# Fitting an antibody to ribosomal protein bL9

A histidine on a helix, just past two arginines, marks this site on bL9, a protein of the bacterial large ribosomal subunit. The binder is an antibody Fv with a heavy and a light chain.

Target sequence: MEIILTEDVPNLGSMGDLVKVKPGYGRNYLIPRGFAVLATRGNRRHLDHVMRQIEDRKAKLRVGAEAKAGALRDTAITIARQAGDDDRLFGSVTNRDIEAALEALGHPIERRRILVKEPIKTLGIYHIPLKLHADVTVNLPVWVCAL

Starting design: VH: QVQLQQSGAELVKPGASVKLSCKASGYTFTDYMIYWVKQRPGQGLEWIGEIFVIFGIANFNEKFKSKATLTVDKSSSTAYMQLSSLTSEDSAVYYCTRLEEPDYWGQGTLVTVSA VL: DIQMTQSPASLSVSVGETVTITCRASENIDDELAWYQQKQGKSPQLLVYAADNLADGVPSRFSGSGSGTQYSLKINSLQSEDFGSYYCQHDDDTGLTFGGGTKLEIK

Co-folded model of the target and the binder:
């Protein structure tokens, strides 16, 4: 049976590939798992158009991420927290706190894109990676200061 | 048994929007494209657009690009067409169809745009 | 875009006659042409695909022919259930095109 892959499938092909498989593999594994669809006349005829649209969306998202990275390049945030005698915070600074600070500056970024490996527990200057896209990352200066 | 069940007739005012539904059953919804066709009273068939269901990506007749929006809900096996800024020219029967061999068509939804 | 010019726009004929409906494409469509029948108040139904292949359950009195830019649907020995409208249709990666239709009426 002929199918169109909707994901990269190891040892079979890439997303968008038209492949021929044994009917049992297609009907009982690939299609029910969402890895493929039937290569119907309509699906085959429109596949190239759909693949171009998918690639255009990816390129548009990358351009948007690069523009946001440009806007953030000169941006730094300051987060004031209560701290003890040894510069330790009474809590921590997390990606949620950085998300809120960025939103307040007019740069809304989802917290999952804010890569804080460990909660920040001491005063200081931190460079936090913002992964805006698979290929676009900006290091944001975060100043954690005493109240 | 393959079936495309369309939503009921709509009576709407000019300038409004309407959302038509097309519920598929009896086959794997994501394996086939859904096409939308317009037919004004006593007139011929006119292609509006189609949607590649698995990807949720639509292609439109240029005439309808600013008029129609196509979406799908895969969990309910339902295709939707929204028509905006309605005028009397939009009064028609609208079909959803799976244009394969064998072909399957919805029963049509009558949209009447009246002041 | 490919344009489909269908003729005649209407026919008035009697049961038992043979009719031919033609469809002309603005460019070569390489047999990617279908014929649909629509009875009054009903959804369309496929008769012929790929220029000359009858869909399942279609009576043998229907036949499709043609190539390149010129295509025909022939109905031999017309039956009372054959009255209605007929459309040619082409489909490619840019979309679908229907012919203007042919209304087949009882004389």

All structures and changes in binding are computed predictions, and none has been checked by experiment. Residues are numbered sequentially along each chain, not by an antibody scheme. Each candidate is compared with the baseline, the best design so far.

## 1. What does heavy Asn59His do?

The substitution is predicted to be beneficial and enters the baseline. In CDR-H2, histidine rests against target His49 as asparagine did, and its ring may offer a broader surface. Elsewhere, heavy Asp31 gains a salt bridge to target Arg27 and heavy Glu50 loses its hydrogen bond to target His46, so the cause need not be local.

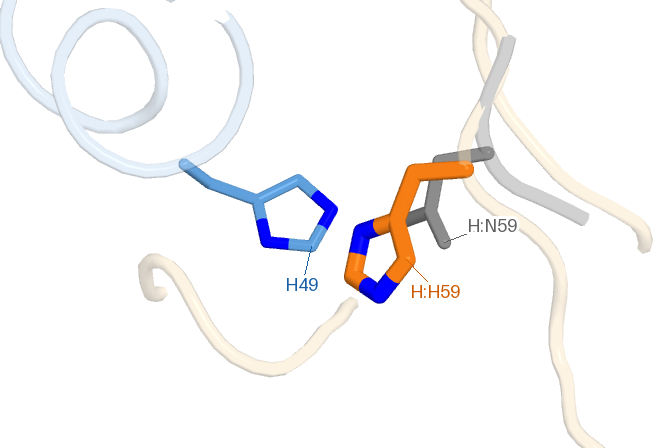
Heavy Asn59His beside target His49, with the old side chain gray, the new one orange and the target blue. The close-ups each come from a single predicted structure, whose polar contacts are dashed; the text goes by what most predictions agree on, which may be fewer bonds.

## 2. How does heavy Ile57Tyr fare?

It scores far below the baseline and is dropped. The CDR-H2 isoleucine lies against target Val50, Gln53 and Ile54, whereas the tyrosine variant cannot be placed reliably. Another ring may be hard to accommodate in a loop already carrying heavy Phe52 and Phe55.

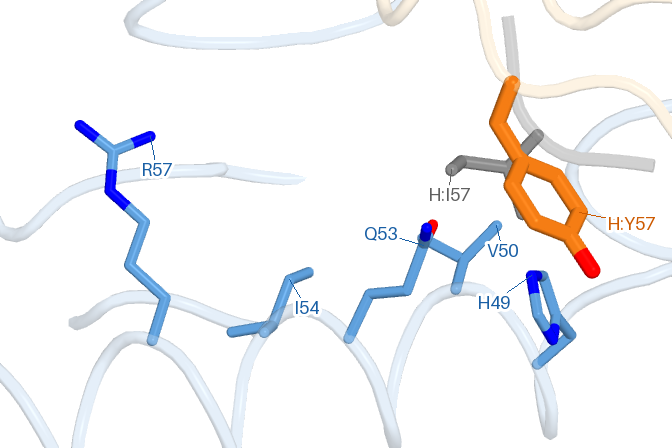
Heavy Ile57Tyr with target Val50, Gln53 and Ile54.

## 3. What comes of heavy Met33Val and Phe55Leu with light Asp93His?

The candidate comes out behind in the prediction and is set aside. Light His93, in CDR-L3, reaches target Asp48, His49 and Arg52. However, heavy Val33 in CDR-H1 loses methionine's contact with target His46, and heavy Leu55 in CDR-H2 gives up phenylalanine's hold on target Val37, Leu47, Val50 and Ile54. The lost packing may outweigh the gains.

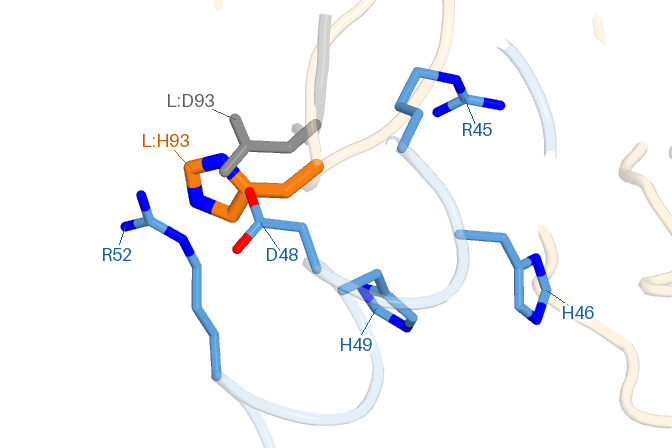
Light Asp93His with target Arg45, His46, Asp48, His49 and Arg52.

## 4. What happens with light Asp91Asn?

It is predicted to be strongly deleterious, so aspartate stays. This CDR-L3 residue hydrogen-bonds to target His46 and, through its backbone, to target Arg45. With asparagine, no dependable complex emerges. The two side chains are similar in size, which suggests that negative charge matters near the target's arginines.

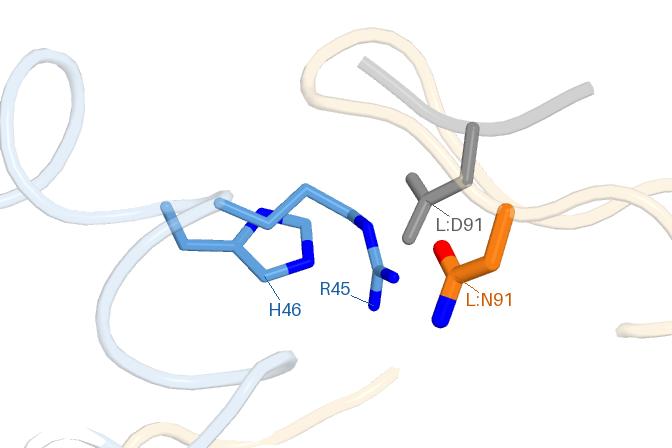
Light Asp91Asn beside target Arg45 and His46.

## 5. How do heavy Met33Val and Ile57Tyr combine with light Asp91Glu?

Together they underperform in silico, and the baseline stands. Heavy Tyr57 lies along target His46, His49 and Val50, and light Glu91 forms a salt bridge with target Arg41. But heavy Val33 loses target His46, and heavy Phe52 and Phe55 both leave target Val50. The rings may be competing for the same stretch of helix.

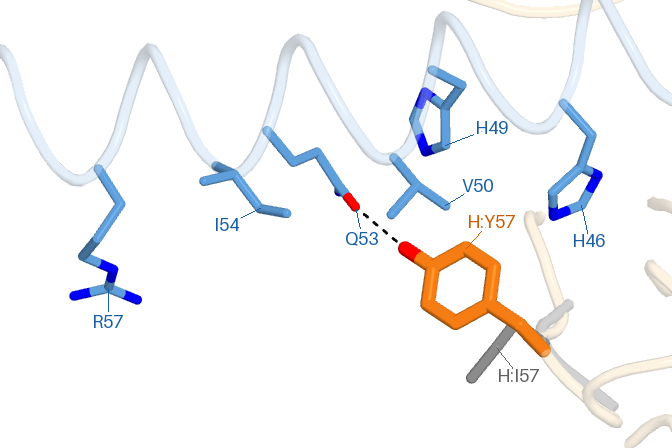
Heavy Ile57Tyr with target His46, His49, Val50 and Gln53.

## 6. What about heavy Glu100Arg with light Asp91Lys and Asp93Ile?

This candidate falls far behind in the prediction and is discarded. In the baseline, heavy Glu100 in CDR-H3 hydrogen-bonds to the backbone of target Arg41 and Gly42, while both light aspartates sit near target Arg45. The variant has no trustworthy pose, plausibly because it replaces acids with positive charges beside those arginines.

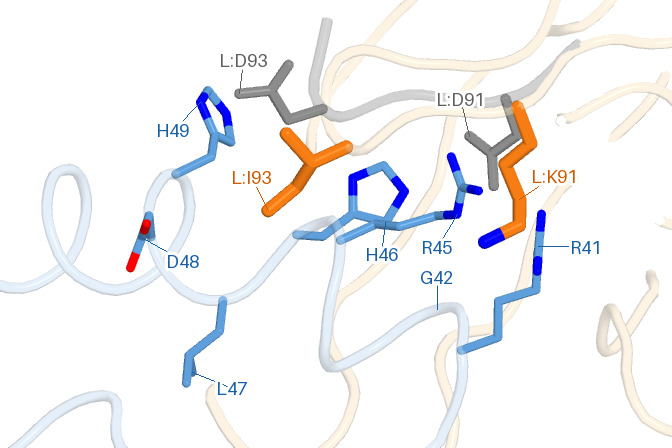
Light Asp93Ile and Asp91Lys laid onto the baseline pose, near target Arg41, Arg45 and His46.

## 7. What follows from heavy Phe52Gly and Phe55Leu with light Asp93His?

The trio outperforms the baseline in silico and replaces it. In CDR-H2, heavy Gly52 surrenders broad packing around target His46, and heavy Leu55 moves to target Thr6. Where aspartate only grazed the target, light His93 meets target Asp48, His49 and Arg52, with hydrogen bonds to the latter two. Heavy Glu50 also gains a salt bridge to target Arg45.

Candidate 3 shares two of these substitutions, so removing the heavy Phe52 ring may let the loops settle differently. That candidate also changes heavy Met33, however, so glycine's effect is not isolated.

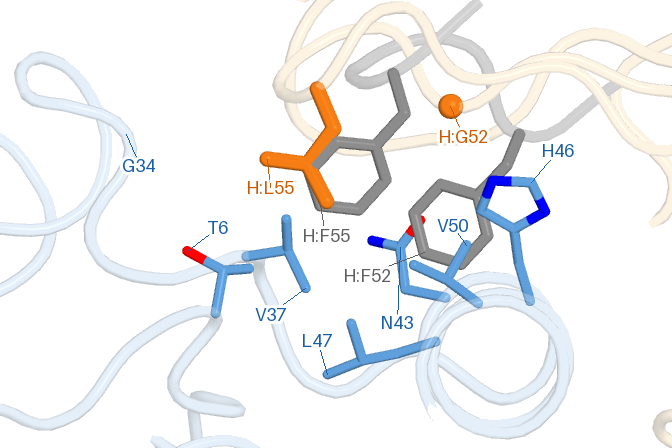
Heavy Phe55Leu and Phe52Gly with target Thr6, Val37, His46 and Val50.

## 8. Where do heavy Tyr35Asn and Leu55Thr with light Glu32Trp land?

They score far below the baseline and are not kept. The variant cannot be positioned with confidence. Tryptophan cannot reproduce the salt bridge from light Glu32, in CDR-L1, to target Arg41. The smaller heavy residues may also disturb Leu55's contact with target Thr6 and Tyr35's glancing contact with target Gly42 and Arg45.

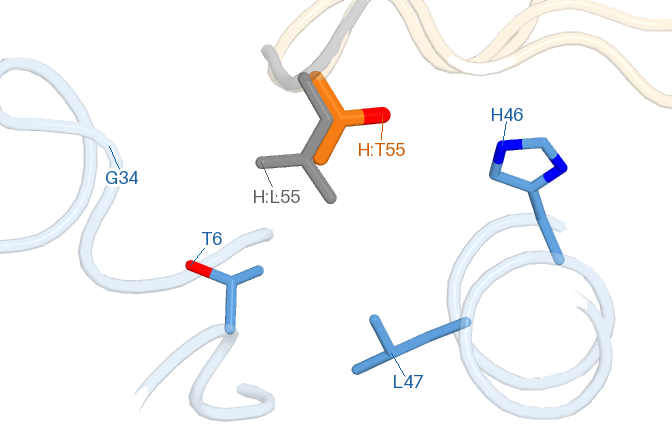
Heavy Leu55Thr laid onto the baseline pose, near target Thr6 and Gly34.

## 9. What is the effect of heavy Thr28Glu and Asp31Arg with light His93Gln?

The set is predicted to be strongly deleterious and is rejected. No reliable pose is found. In CDR-H1, heavy Thr28 only brushes target Arg27, but heavy Asp31 forms a salt bridge with it, so arginine at position 31 could be repelled. Replacing light His93 also puts its contacts around target His49 at risk.

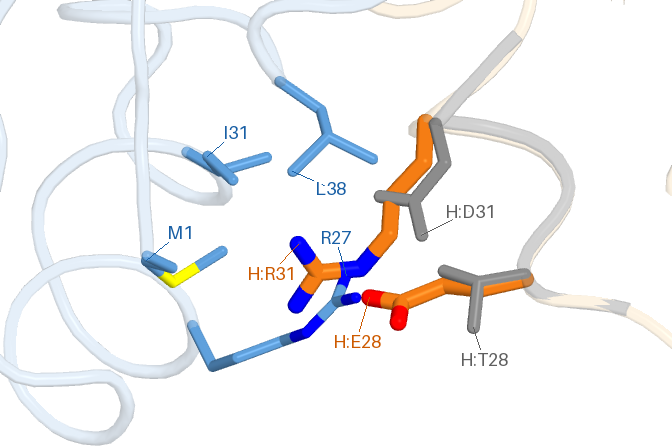
Heavy Asp31Arg and Thr28Glu laid onto the baseline pose, near target Arg27 and Leu38.

## 10. How do heavy Asp31Trp, Met33Thr and Ile57Leu compare?

They are predicted to be neutral, leaving the baseline unchanged. Heavy Trp31 trades the salt bridge for packing against target Met1 and Arg27, heavy Thr33 hydrogen-bonds to target Asn43, and heavy Leu57 reaches target Ile54. The pose shifts, and light Glu32 and Asp91 lose their salt bridges to target Arg41. Gains and losses may roughly cancel.

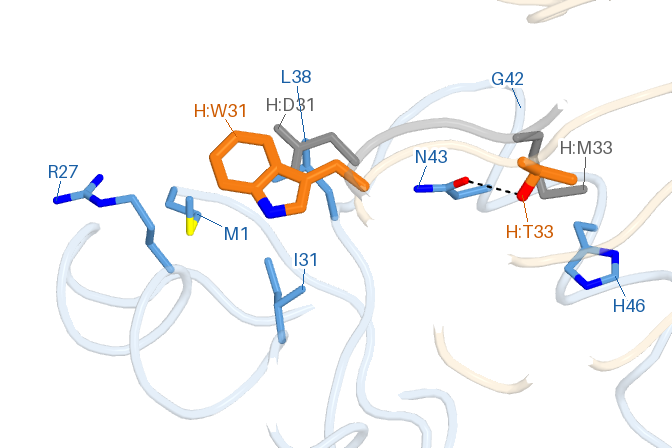
Heavy Asp31Trp and Met33Thr with target Met1, Arg27, Leu38 and Asn43.

## 11. What do heavy Asp31Gln, Ile57Thr and His59Thr bring?

This candidate underperforms in silico and is passed over. Heavy Gln31 hydrogen-bonds to the backbone of target Leu38 but lacks the salt bridge to target Arg27. Heavy Thr57 adds a hydrogen bond to target His46 while leaving target Val50, and heavy Thr59 touches target His49 without histidine's hydrogen bond. The new polar contacts apparently do not repay these losses.

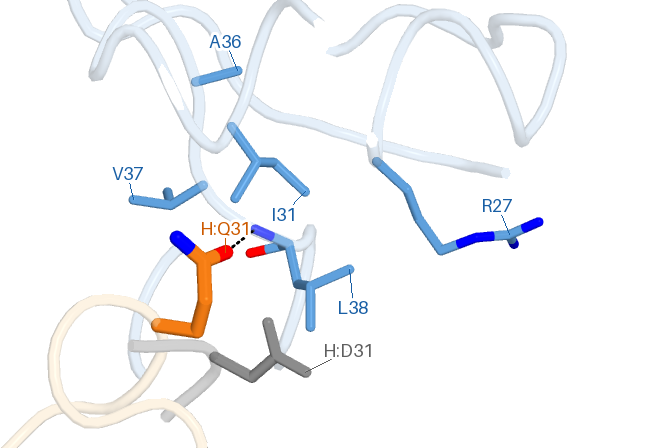
Heavy Asp31Gln with target Arg27, Ile31, Val37 and Leu38.

## 12. What if heavy Asp31Asn and His59Asn join light His93Asp?

The result scores far below the baseline, which is retained. Its placement on the target is uncertain. Both binder histidines that engage target His49 revert to their starting residues, and heavy Asn31 lacks the charge that pairs with target Arg27. Any of these changes could contribute.

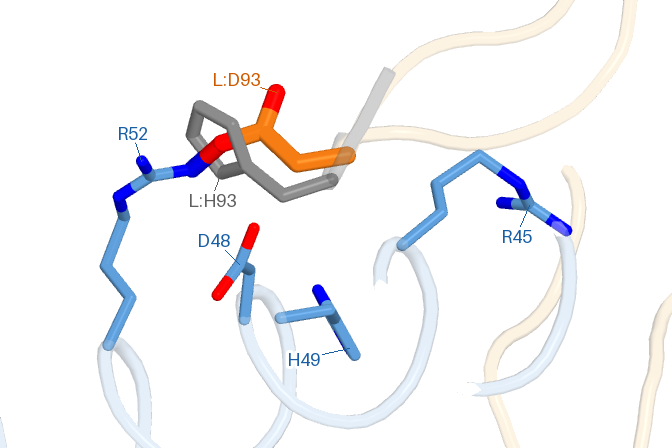
Light His93Asp with target Arg45, Asp48, His49 and Arg52.

## 13. How does the design respond to heavy Tyr32Ser?

It comes out far behind in the prediction, so tyrosine remains. This CDR-H1 ring leans on target Thr40, and the serine variant finds no convincing pose. That contact alone hardly explains so large an effect; the ring may also support the loop's shape.

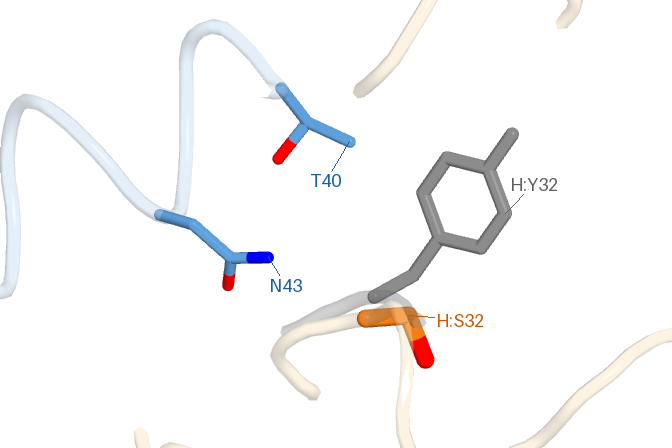
Heavy Tyr32Ser laid onto the baseline pose, near target Thr40 and Asn43.

## 14. What results from heavy Met33Val, Ile54Val and Ile57Tyr?

The candidate scores above the baseline, and all three substitutions carry forward. Their own contacts explain little. Heavy Val33 still meets target Gly42, Asn43 and His46, while heavy Val54 in CDR-H2 keeps target Val37 but loses target Ile31. Heavy Tyr57 preserves the backbone hydrogen bond to target His46 and the packing against target Val50.

Nearby, heavy Glu50 now presses against target His46, and the heavy Gly52 backbone hydrogen-bonds to it, suggesting a closer fit. Unlike in candidates 2 and 5, tyrosine enters a loop without its two phenylalanines, which may give it room.

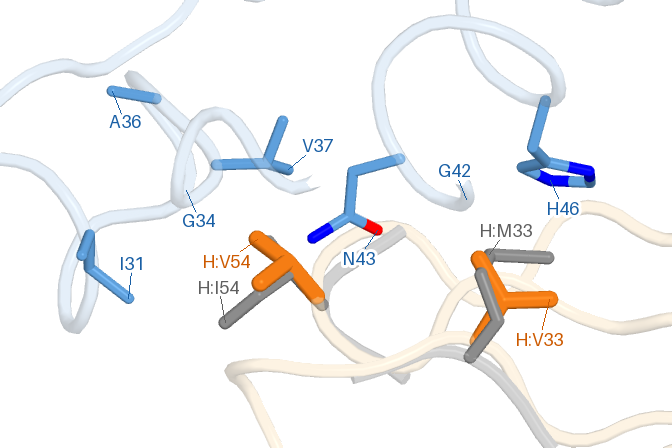
Heavy Met33Val and Ile54Val with target Val37, Gly42, Asn43 and His46.

## 15. How do light Ala51Val, Asp91Glu and Gly95Ser perform?

They are predicted to be deleterious and are left out. Light position 51, in CDR-L2, has no lasting target contact with either residue, and light position 95, in CDR-L3, only skims target Arg45. Light Glu91 keeps the salt bridge to target Arg41 but loses both its backbone hydrogen bond there and the bridge to target Arg45. The longer acid may fit less well, though it is never tested alone.

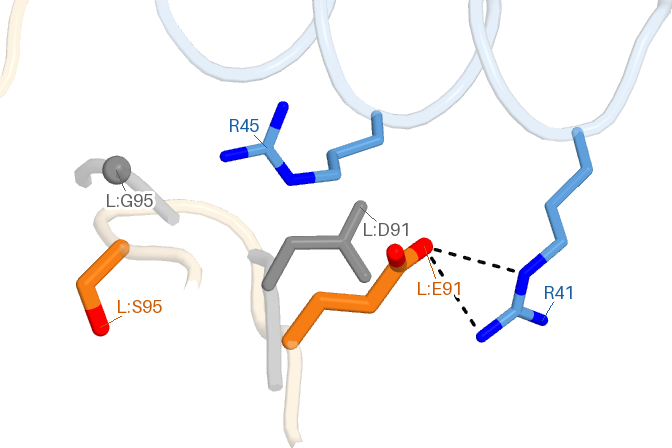
Light Asp91Glu and Gly95Ser with target Arg41 and Arg45.

## What does this target want from a binder?

Candidate 14 is the best overall. It comes out far ahead of the start in the prediction, with moderate confidence in the modelled interface. It carries heavy Met33Val, Phe52Gly, Ile54Val, Phe55Leu, Ile57Tyr and Asn59His, plus light Asp93His.

Final design: VH: QVQLQQSGAELVKPGASVKLSCKASGYTFTDYVIYWVKQRPGQGLEWIGEIGVVLGYAHFNEKFKSKATLTVDKSSSTAYMQLSSLTSEDSAVYYCTRLEEPDYWGQGTLVTVSA VL: DIQMTQSPASLSVSVGETVTITCRASENIDDELAWYQQKQGKSPQLLVYAADNLADGVPSRFSGSGSGTQYSLKINSLQSEDFGSYYCQHDDHTGLTFGGGTKLEIK

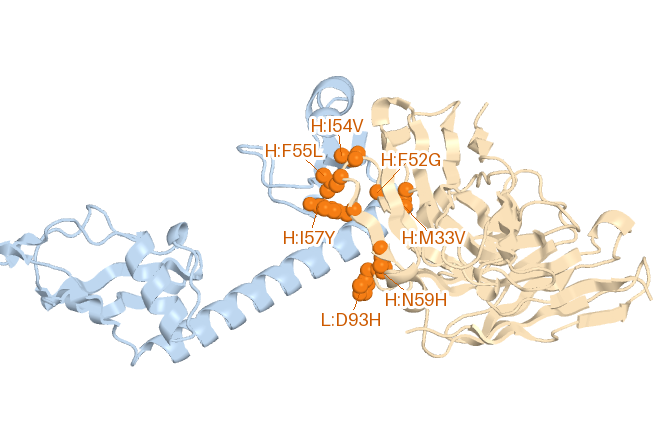
The final complex, with the target pale blue, the binder pale orange and side chains that differ from the start as orange spheres.

The predictions favor acids facing the target's arginines: light Asp91 for Arg41 and Arg45, light Glu32 for Arg41, heavy Glu50 for Arg45 and heavy Asp31 for Arg27. They also favor histidines at heavy 59 and light 93 around target His49, and tyrosine at heavy 32 against target Thr40.

Around target His46, the preferred combination is glycine at heavy 52, valine at heavy 33 and tyrosine at heavy 57, with aliphatic side chains at heavy 54 and 55 covering target Val37 and Thr6. These residues arrive in groups, so their individual worth is uncertain.

The predictions argue against neutralizing light Asp91, cutting heavy Tyr32 down to serine, placing positive charges opposite the arginines, or adding a ring at heavy 57 while both CDR-H2 phenylalanines remain.